Designing an antibody Fv against the HMA domain of rice Pik-1

The surface in question is one face of a helix, the strand running beside it and a short stretch of a second helix. It belongs to the HMA domain of the disease resistance protein Pik-1 from Oryza sativa subsp. japonica.

Target sequence: MQKIVFKIPMVDDKSRTKAMSLVASTVGVHSVAIAGDLRDEVVVVGDGIDSINLVSALRKKVGHAELLQV

Starting Fv: VH: EVQLLESGGGLVQPGGSLRLSCAASGFTLGDDFISWVRQAPGKGLEWVSSISRGGGSTYYADSVKGRFTISRDNSKNTLYLQMNSLRAEDTAVYYCARAFFPDGDDDDDDPVWGQGTTVTVSS VL: QAVLTQPASLSASPGASASLTCTLRSGLSIRWFPVYWYQQKPGSPPQYLLRYQSDSSKQQGSGVPSRFSGSKDASANAGILLISGLQSEDEADYYCMIATFYLVVFGGGTKLTVL

Co-folded model of the target and the binder:
């Protein structure tokens, strides 16, 4: 099982929906949660997740995204 | 007025091929994420394939991968579904639809569905 | 693999309310997905009703009466279509759908009977 943490500023419902929907529907993802003191971290648990491709997709479709932990 | 009109359905034997067409009017197909959705007799809706804005990406359900090809002709504002190696379980009404908005930008417009075209795969 | 589960049938009286559930199975949370709802009558294509993400992110389809509304039940991991003031013309099949950039999933549909 992998645990991956992204930093994604989700400033409104639209950006949050885009980010969480993209992450939650990515191949290998089992669970997704929002975390962090500013509620701007997305914790992803799964197996066989391509974290580099997912960061790329987040940056392309959502905007700022930062890989904090692999 | 926004409309989608499917055509090209018919009766075909197993292993055969058909090409479905979907003519759009009232909007430009290339501006939207467009899908084929099918419904077998007495059954629910099943997503078949989608094509992205600009046509850069195509997506397929596992049940049709390698057999079906979605494409678009922008000069005719028409979407196609090439169906090869047809099987009895491909028998359905095939709808062309702007069924959802994946970019999350809204929004403003409703999803739109065509009237459907019937494909029957039978010996 | 994401699966949306709907009860196969539901009956309710004219003037009453019907609550149609759409449960997401697969370990994913319904809170992250806009839930689309469609009505289908025999011999017709699906007709869009509404989309619901949250109270601040939702859309009513054009011409769809306000007695149709969407919500979510987080504890059940489900989208909900509420139809109040049921009328005989509400008798139909109802489908939920979630979609992403890569995957589209329909529920199996609920046949609503108004008796």
């Amino acid at each position: 099982m992998q645990k991956i943490v992204f930093k994604i500023p989700m400033v409104d419902d639209k950006s949050r929906t885009k980010a969480m929907s993209l992450v939650a529907s990515t191949v290998g993802v089992h669970s997704v949660a929002i975390a962090g003191d500013l509620r701007d971290e997305v914790v992803v648990v799964g197996d066989g997740i391509d974290s580099i491709n997912l960061v790329s997709a987040l940056r392309k479709k959502v905007g700022h995204a930062e890989l904090l932990q692999v | 007025e926004v409309q989608l009109l499917e055509s090209g359905g018919g009766l075909v034997q197993p292993g055969g091929s058909l090409r479905l067409s979907c003519a759009a009017s009232g909007f430009t197909l290339g501006d939207d994420f467009i899908s084929w959705v099918r419904q077998a007799p007495g059954k629910g809706l099943e997503w078949v394939s989608s094509i992205s804005r600009g046509g850069g990406s195509t997506y397929y359900a596992d049940s049709v991968k390698g057999r079906f090809t979605i494409s678009r002709d922008n000069s005719k504002n028409t979407l196609y579904l090439q169906m090869n190696s047809l099987r009895a379980e491909d028998t359905a009404v095939y709808y062309c639809a702007r069924a959802f908005f994946p970019d999350g930008d809204d929004d403003d417009d409703d999803p739109v569905w065509g009237q459907g075209t019937t494909v029957t795969v039978s010996s | 693999q994401a699966v949306l589960t709907q009860p196969a049938s539901l009956s309710a009286s004219p003037g009453a309310s019907a609550s149609l559930t759409c449960t997401l199975r697969s370990g994913l949370s319904i809170r992250w997905f806009p839930v689309y709802w469609y009505q289908q009558k025999p011999g017709s294509p699906p007709q869009y009703l509404l989309r619901y993400q949250s109270d601040s992110s939702k859309q009513q389809g054009s011409g769809v009466p306000s007695r149709f509304s969407g919500s979510k039940d987080a504890s059940a991991n489900a989208g909900i279509l509420l139809i109040s003031g049921l009328q005989s013309e509400d008798e139909a099949d109802y489908y939920c759908m979630i979609a992403t950039f890569y995957l589209v999933v329909f529920g199996g549909g609920t046949k609503l009977t108004v008796l």

Every structure and outcome here comes from computation, and none from a binding experiment. Binder residues are marked VH or VL and numbered sequentially along each chain, without an antibody numbering scheme. Each variant is built on and compared with the working design, the best one so far.

What happens when VH phenylalanine 101 to isoleucine, VH proline 102 to aspartate, VL leucine 28 to phenylalanine and VL phenylalanine 101 to isoleucine are combined?

Prediction: Computed binding goes up, and this variant becomes the working design. The starting Fv could not be placed reliably on the target. Now VL Phe28, in CDR-L1, rests against target Ala24, Val29 and His30, where helix meets strand. The other new residues, in CDR-H3 and CDR-L3, make no lasting contact. An aromatic ring plausibly suits this patch, but the four edits cannot be credited separately.

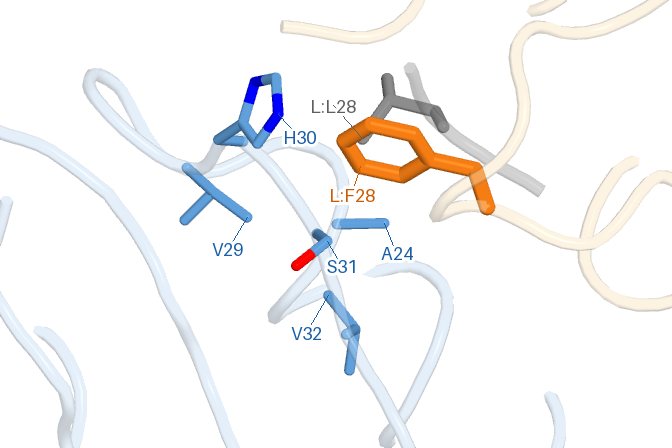
VL leucine 28 to phenylalanine, with the old side chain gray, the new one orange, and target Ala24 and Val29 through Val32 blue. These views use one predicted model apiece and draw its polar contacts as dashes; the description keeps to bonds found in a majority of the models.

How does VL phenylalanine 33 to leucine fare with VL tyrosine 102 to glycine?

Prediction: The pair underperforms in silico and is dropped. VL Phe33 lay against target Ser21 and Ala24, and VL Tyr102 against target Leu22 and Ser25. Without the two rings the Fv has no dependable placement, perhaps because too little of the helix is covered.

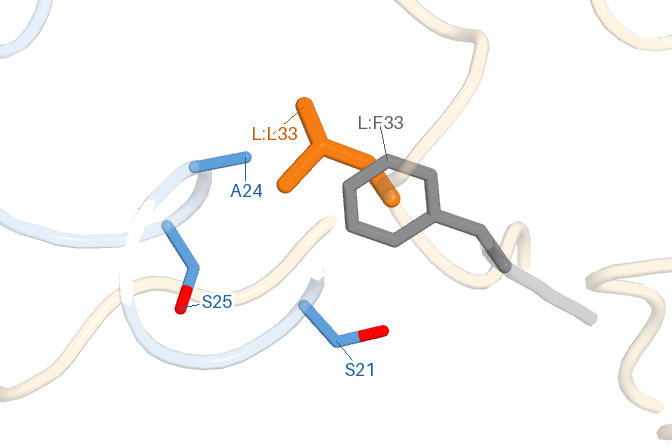
VL phenylalanine 33 to leucine, beside target Ser21, Ala24 and Ser25.

What about VL phenylalanine 28 to tyrosine together with VL isoleucine 101 to glutamate?

Prediction: The predicted effect is positive, and both edits are carried forward. Where isoleucine had no regular partner, VL Glu101 touches target Leu22 and forms a salt bridge with target Lys61. The Fv shifts, pairing VH Asp107 with target Lys14, while VL Tyr28 only grazes target Ala24 and VL hydrogen bonds to the backbone of target Val29, His30 and Val32 disappear. The new charge pairs may outweigh these losses.

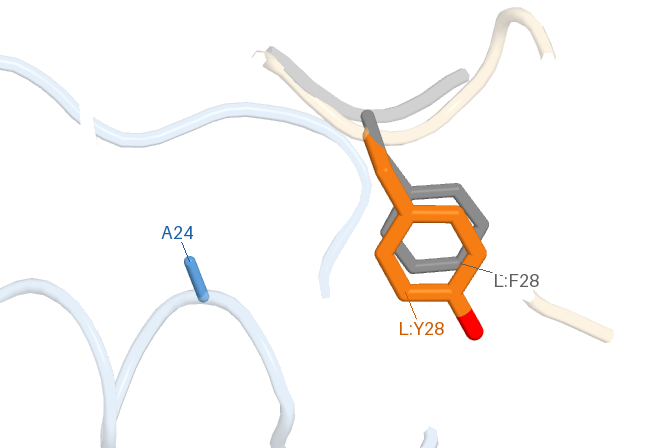
VL phenylalanine 28 to tyrosine near target Ala24, with the old binder laid onto the new pose.

What follows from VH aspartate 102 to serine, VH glycine 104 to leucine, VL glutamate 101 to phenylalanine and VL leucine 103 to tyrosine?

Prediction: Computed binding goes down sharply, so the working design stands. Both acids had formed salt bridges with target Lys61, the VH Gly104 backbone had hydrogen-bonded to target Lys14, and VL Leu103 had rested on target Ser25. No credible pose remains, and any of the edits could be responsible.

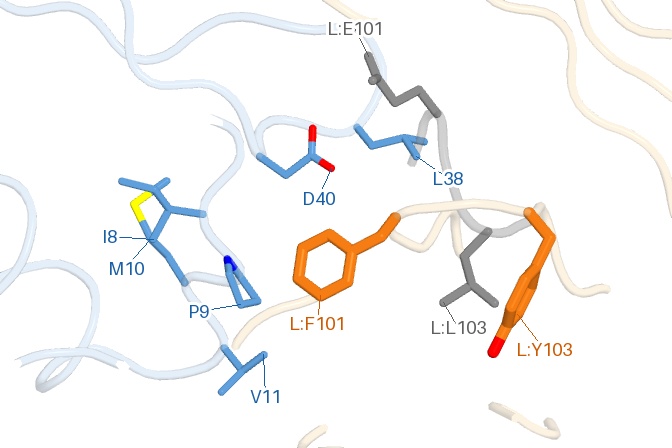
VL glutamate 101 to phenylalanine and leucine 103 to tyrosine, with target Ile8 through Val11, Leu38 and Asp40, and the old binder overlaid on the new pose.

What does VH phenylalanine 100 to leucine do?

Prediction: It is predicted to be beneficial and is kept. Neither side chain at this CDR-H3 position holds a contact with the target, so the effect seems indirect. VL Glu101 now packs against target Lys61, VH Asp102 trades its salt bridge to that lysine for a backbone hydrogen bond, and VH Asp107 loses its bridge to target Lys14. These mixed changes do not clearly explain the gain.

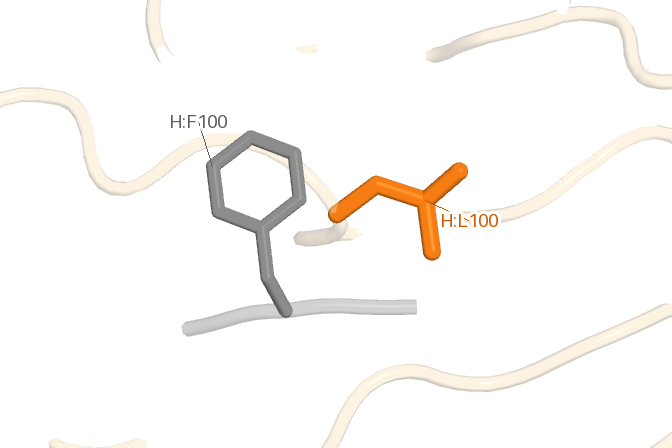
VH phenylalanine 100 to leucine, with no target residue close enough to draw.

How does the Fv respond to VH glycine 104 to aspartate plus VL glutamate 101 to proline?

Prediction: The predicted effect is strongly negative, and neither edit is kept. The glycine backbone had bonded to target Lys18, and the glutamate had paired with target Lys61. The variant cannot be docked with confidence. Proline removes a charge and constrains CDR-L3, which could matter, though the VH edit may share the blame.

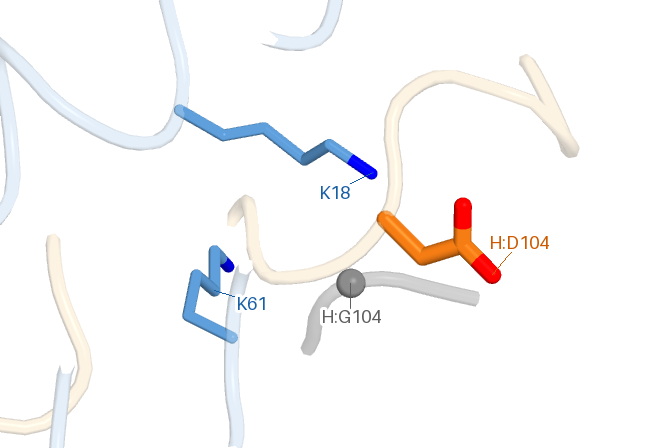
VH glycine 104 to aspartate, with target Lys18 and Lys61.

And VL glutamine 53 to leucine, in CDR-L2?

Prediction: This variant underperforms badly in silico and is set aside. Glutamine sat against target Thr17, whereas with leucine the whole pose becomes uncertain. A polar amide may suit that neighbor better, but this contact hardly accounts for so large a drop.

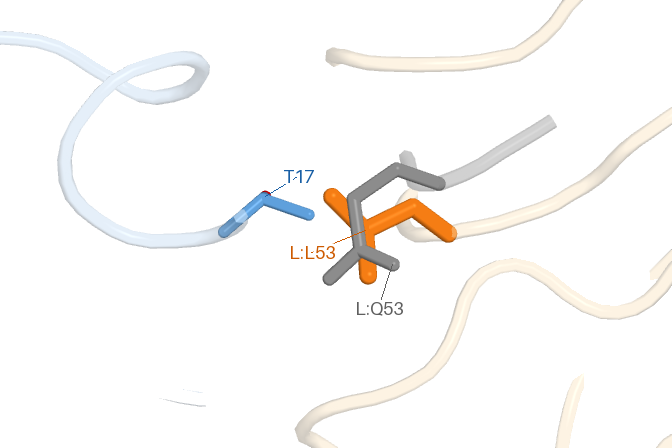
VL glutamine 53 to leucine, next to target Thr17.

What does VL leucine 103 to tyrosine do by itself?

Prediction: It is predicted to be highly deleterious, so leucine stays. The contact with target Ser25 gives way to an unreliable pose, possibly because the larger, more polar ring fits poorly. This edit alone might have been enough to undo the four-edit variant that contained it.

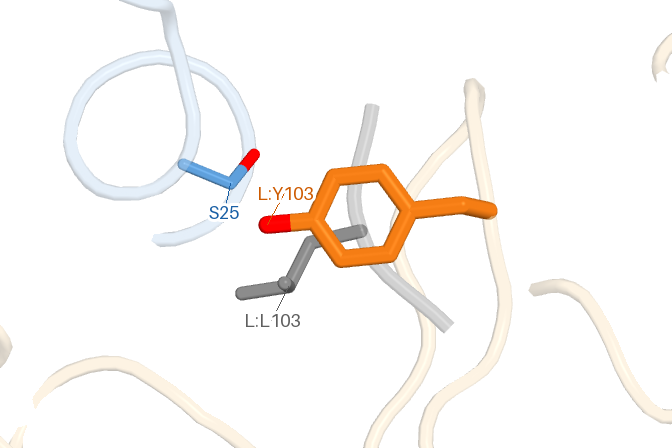
VL leucine 103 to tyrosine, beside target Ser25.

What comes of VH glycine 104 to serine with VL threonine 100 to leucine, VL glutamate 101 to phenylalanine and VL leucine 103 to asparagine?

Prediction: Computed binding goes down slightly, and the working design is unchanged. In a shifted pose, VL Leu100 meets target Ser21 and Ala24 but lacks threonine's hydrogen bond to target Ser25. VL Phe101 spreads over target Lys18, Ser21, Leu22 and Lys61, while VH Asp103 takes over the salt bridge to Lys61. VH Ser104 only brushes target Lys18, as VL Asn103 does target Ser25. Gains and losses appear almost to cancel.

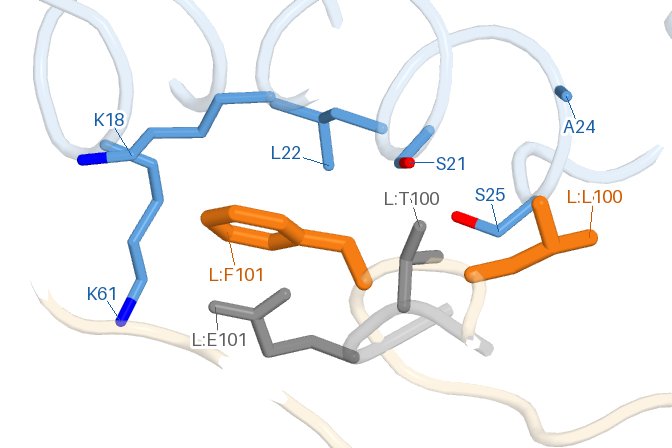
VL glutamate 101 to phenylalanine and threonine 100 to leucine, with target Lys18, Ser21, Leu22, Ala24, Ser25 and Lys61, and the old binder laid onto the new pose.

What if VL threonine 100 to leucine is the only edit?

Prediction: It outperforms the working design by a wide margin in silico and replaces it. Leucine gives up the hydrogen bond to target Ser25, keeps touching Ser21 and Ser25, and reaches Ala24. These small helix residues probably leave room for a larger nonpolar side chain. The pose also moves, restoring hydrogen bonds from VL Arg25 and Gly27 to the backbone of target His30 and Val32.

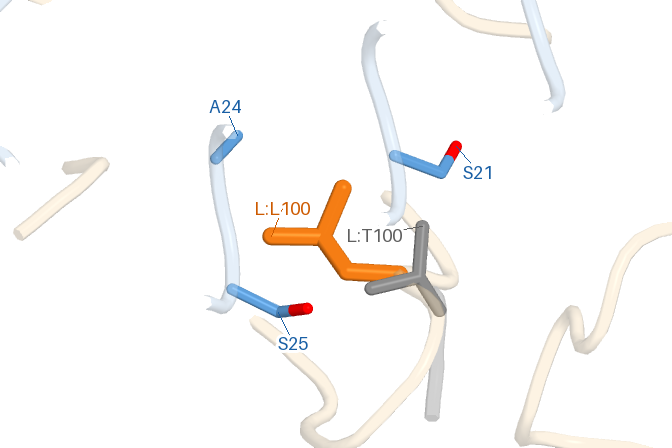
VL threonine 100 to leucine at target Ser21, Ala24 and Ser25, with the old binder superposed on the new pose.

How does VH glycine 104 to aspartate fare alone?

Prediction: It is predicted to be neutral and is not adopted. The backbone bond to target Lys18 goes and aspartate finds no stable partner, though neighboring VH Asp105 gains a backbone bond to target Lys14. This points to the VL proline as the problem in the earlier pairing, although the working design has since changed.

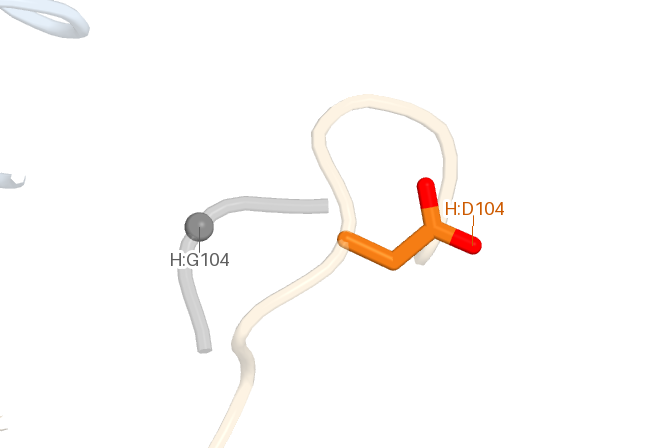
VH glycine 104 to aspartate, with the old binder laid onto the new pose and no target residue near enough to draw.

What is the effect of VL leucine 103 to glutamine?

Prediction: Computed binding falls steeply, and the edit is discarded. Leucine lay against target Ser25, while the glutamine variant has no trustworthy pose. As the two are similar in size, leucine's shape or nonpolar character may be what counts. Asparagine here came with only a slight loss, however, amid other edits.

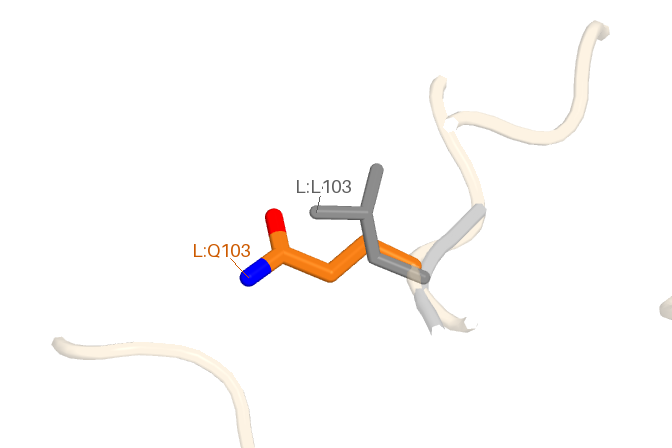
VL leucine 103 to glutamine, with the old binder overlaid on the new pose and no target residue within drawing range.

What happens with VH aspartate 102 to serine, VH glycine 104 to proline, VL tyrosine 28 to leucine and VL glutamate 101 to phenylalanine?

Prediction: Computed binding stays about level, and none of the edits is carried forward. VL Leu28 retains target Ala24 and Val32 but loses tyrosine's contact with His30 and its bond to the Val29 backbone. VL Phe101 covers target Ser21, Leu22 and Lys61 without a salt bridge. VH Pro104 engages target Lys14 instead of Lys18, and VH Ser102 loses only faint contacts. The ring's packing, and a new bridge from VH Asp103 to target Lys18, may compensate for the losses.

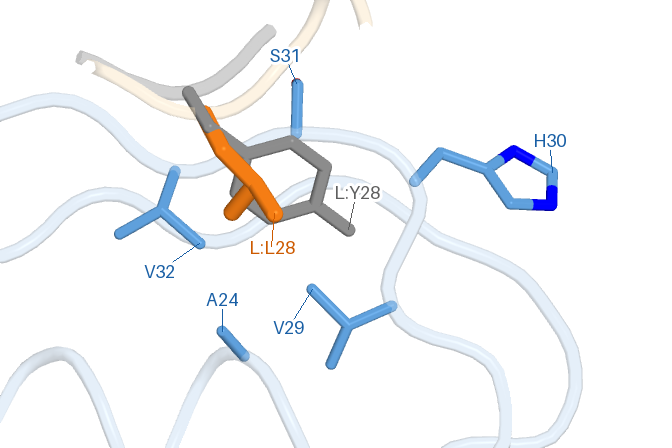
VL tyrosine 28 to leucine, with target Ala24 and Val29 through Val32.

What about VL alanine 99 to lysine?

Prediction: A large negative effect is predicted, and alanine remains. This CDR-L3 residue only skimmed target Ser21, yet with lysine the Fv has no settled position. A long, positive side chain could crowd the loop or be repelled by the target's lysines.

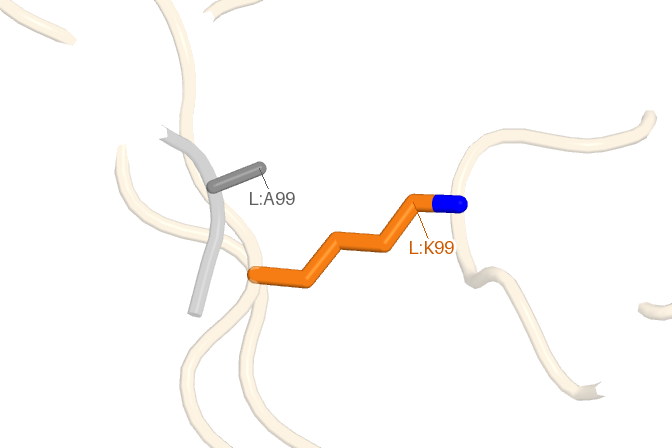
VL alanine 99 to lysine, with no target residue close enough to show.

How does VL tyrosine 28 to phenylalanine compare?

Prediction: Computed binding goes up, and the edit joins the working design. The ring still lies against target Ala24, His30 and Val32, and packing against Val29 replaces the hydrogen bond to its backbone. This largely nonpolar patch seems to prefer a ring without a hydroxyl. That suggests VL Glu101 drove the gain when it arrived alongside tyrosine.

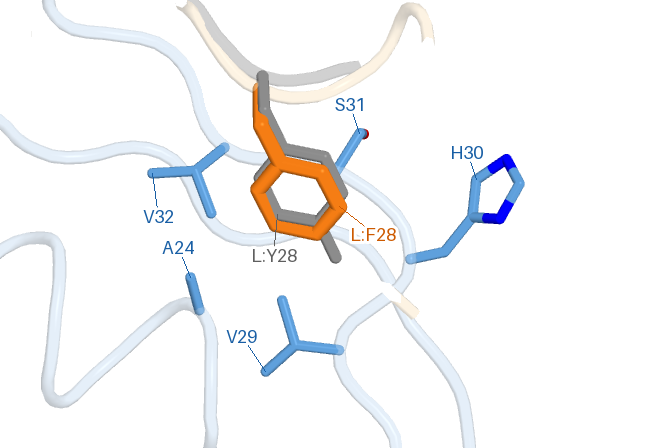
VL tyrosine 28 to phenylalanine, with target Ala24 and Val29 through Val32.

What does VH arginine 53 to glycine do in CDR-H2?

Prediction: The predicted effect is negligible, so arginine is retained. Neither residue contacts the target consistently. Elsewhere, VL Phe28 gains target Ser31, VL Arg31 makes a backbone bond to target Arg16, and VL Tyr102 exchanges target Leu22 for Thr26, with no clear net benefit.

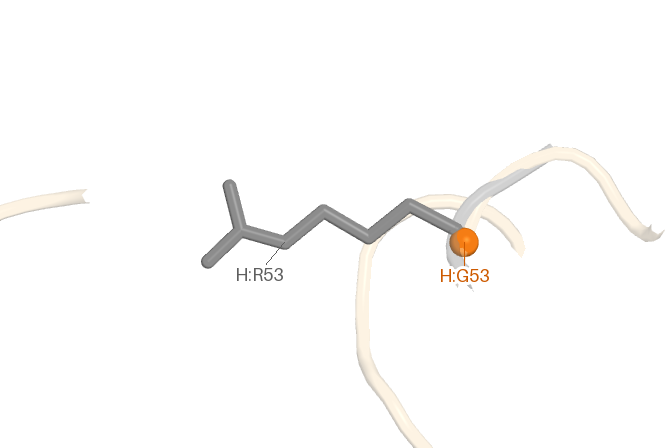
VH arginine 53 to glycine, with no target residue near enough to appear.

The best design overall carries leucine 100, isoleucine 101 and aspartate 102 in VH, and phenylalanine 28, leucine 100 and glutamate 101 in VL. It far outperforms the starting Fv in silico, and its interface is predicted with confidence.

Final Fv: VH: EVQLLESGGGLVQPGGSLRLSCAASGFTLGDDFISWVRQAPGKGLEWVSSISRGGGSTYYADSVKGRFTISRDNSKNTLYLQMNSLRAEDTAVYYCARALIDDGDDDDDDPVWGQGTTVTVSS VL: QAVLTQPASLSASPGASASLTCTLRSGFSIRWFPVYWYQQKPGSPPQYLLRYQSDSSKQQGSGVPSRFSGSKDASANAGILLISGLQSEDEADYYCMIALEYLVVFGGGTKLTVL

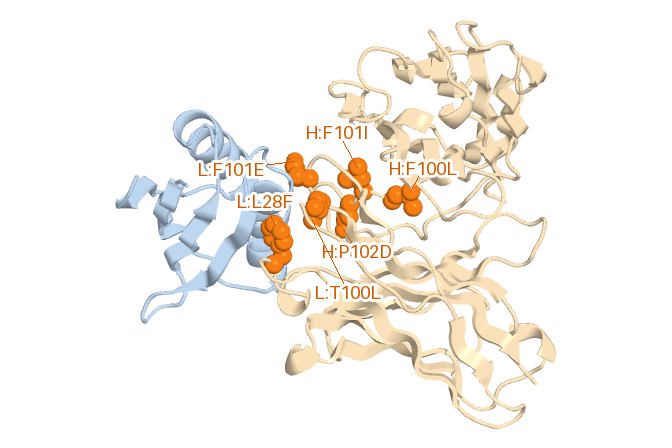
The whole final complex, with the target pale blue, the binder pale orange and side chains that differ from the start as orange spheres.

What does this target want from a binder?

The predictions favor an interface carried by CDR-L1 and CDR-L3. In CDR-L1 they favor a nonpolar ring at VL 28, set against target Ala24, Val29, His30 and Val32. Around it, VL Arg25 and Gly27 hydrogen-bond to the strand's backbone, VL Trp32 spans helix and strand, and VL Phe33 covers target Met20 and Ser21.

In CDR-L3 they favor leucines at VL 100 and 103 over the small residues of the helix, with VL Tyr102 against target Leu22 and Ser25. At VL 101, glutamate supplies both packing and a charge partner for target Lys61, although phenylalanine is tolerated in some combinations. VH Leu100 appears to help indirectly, and VH 53 and 104 can accept some change.

The predictions argue against tyrosine or glutamine at VL 103, lysine at VL 99, leucine at VL 53, removing the rings at VL 33 and 102 together, and probably proline at VL 101.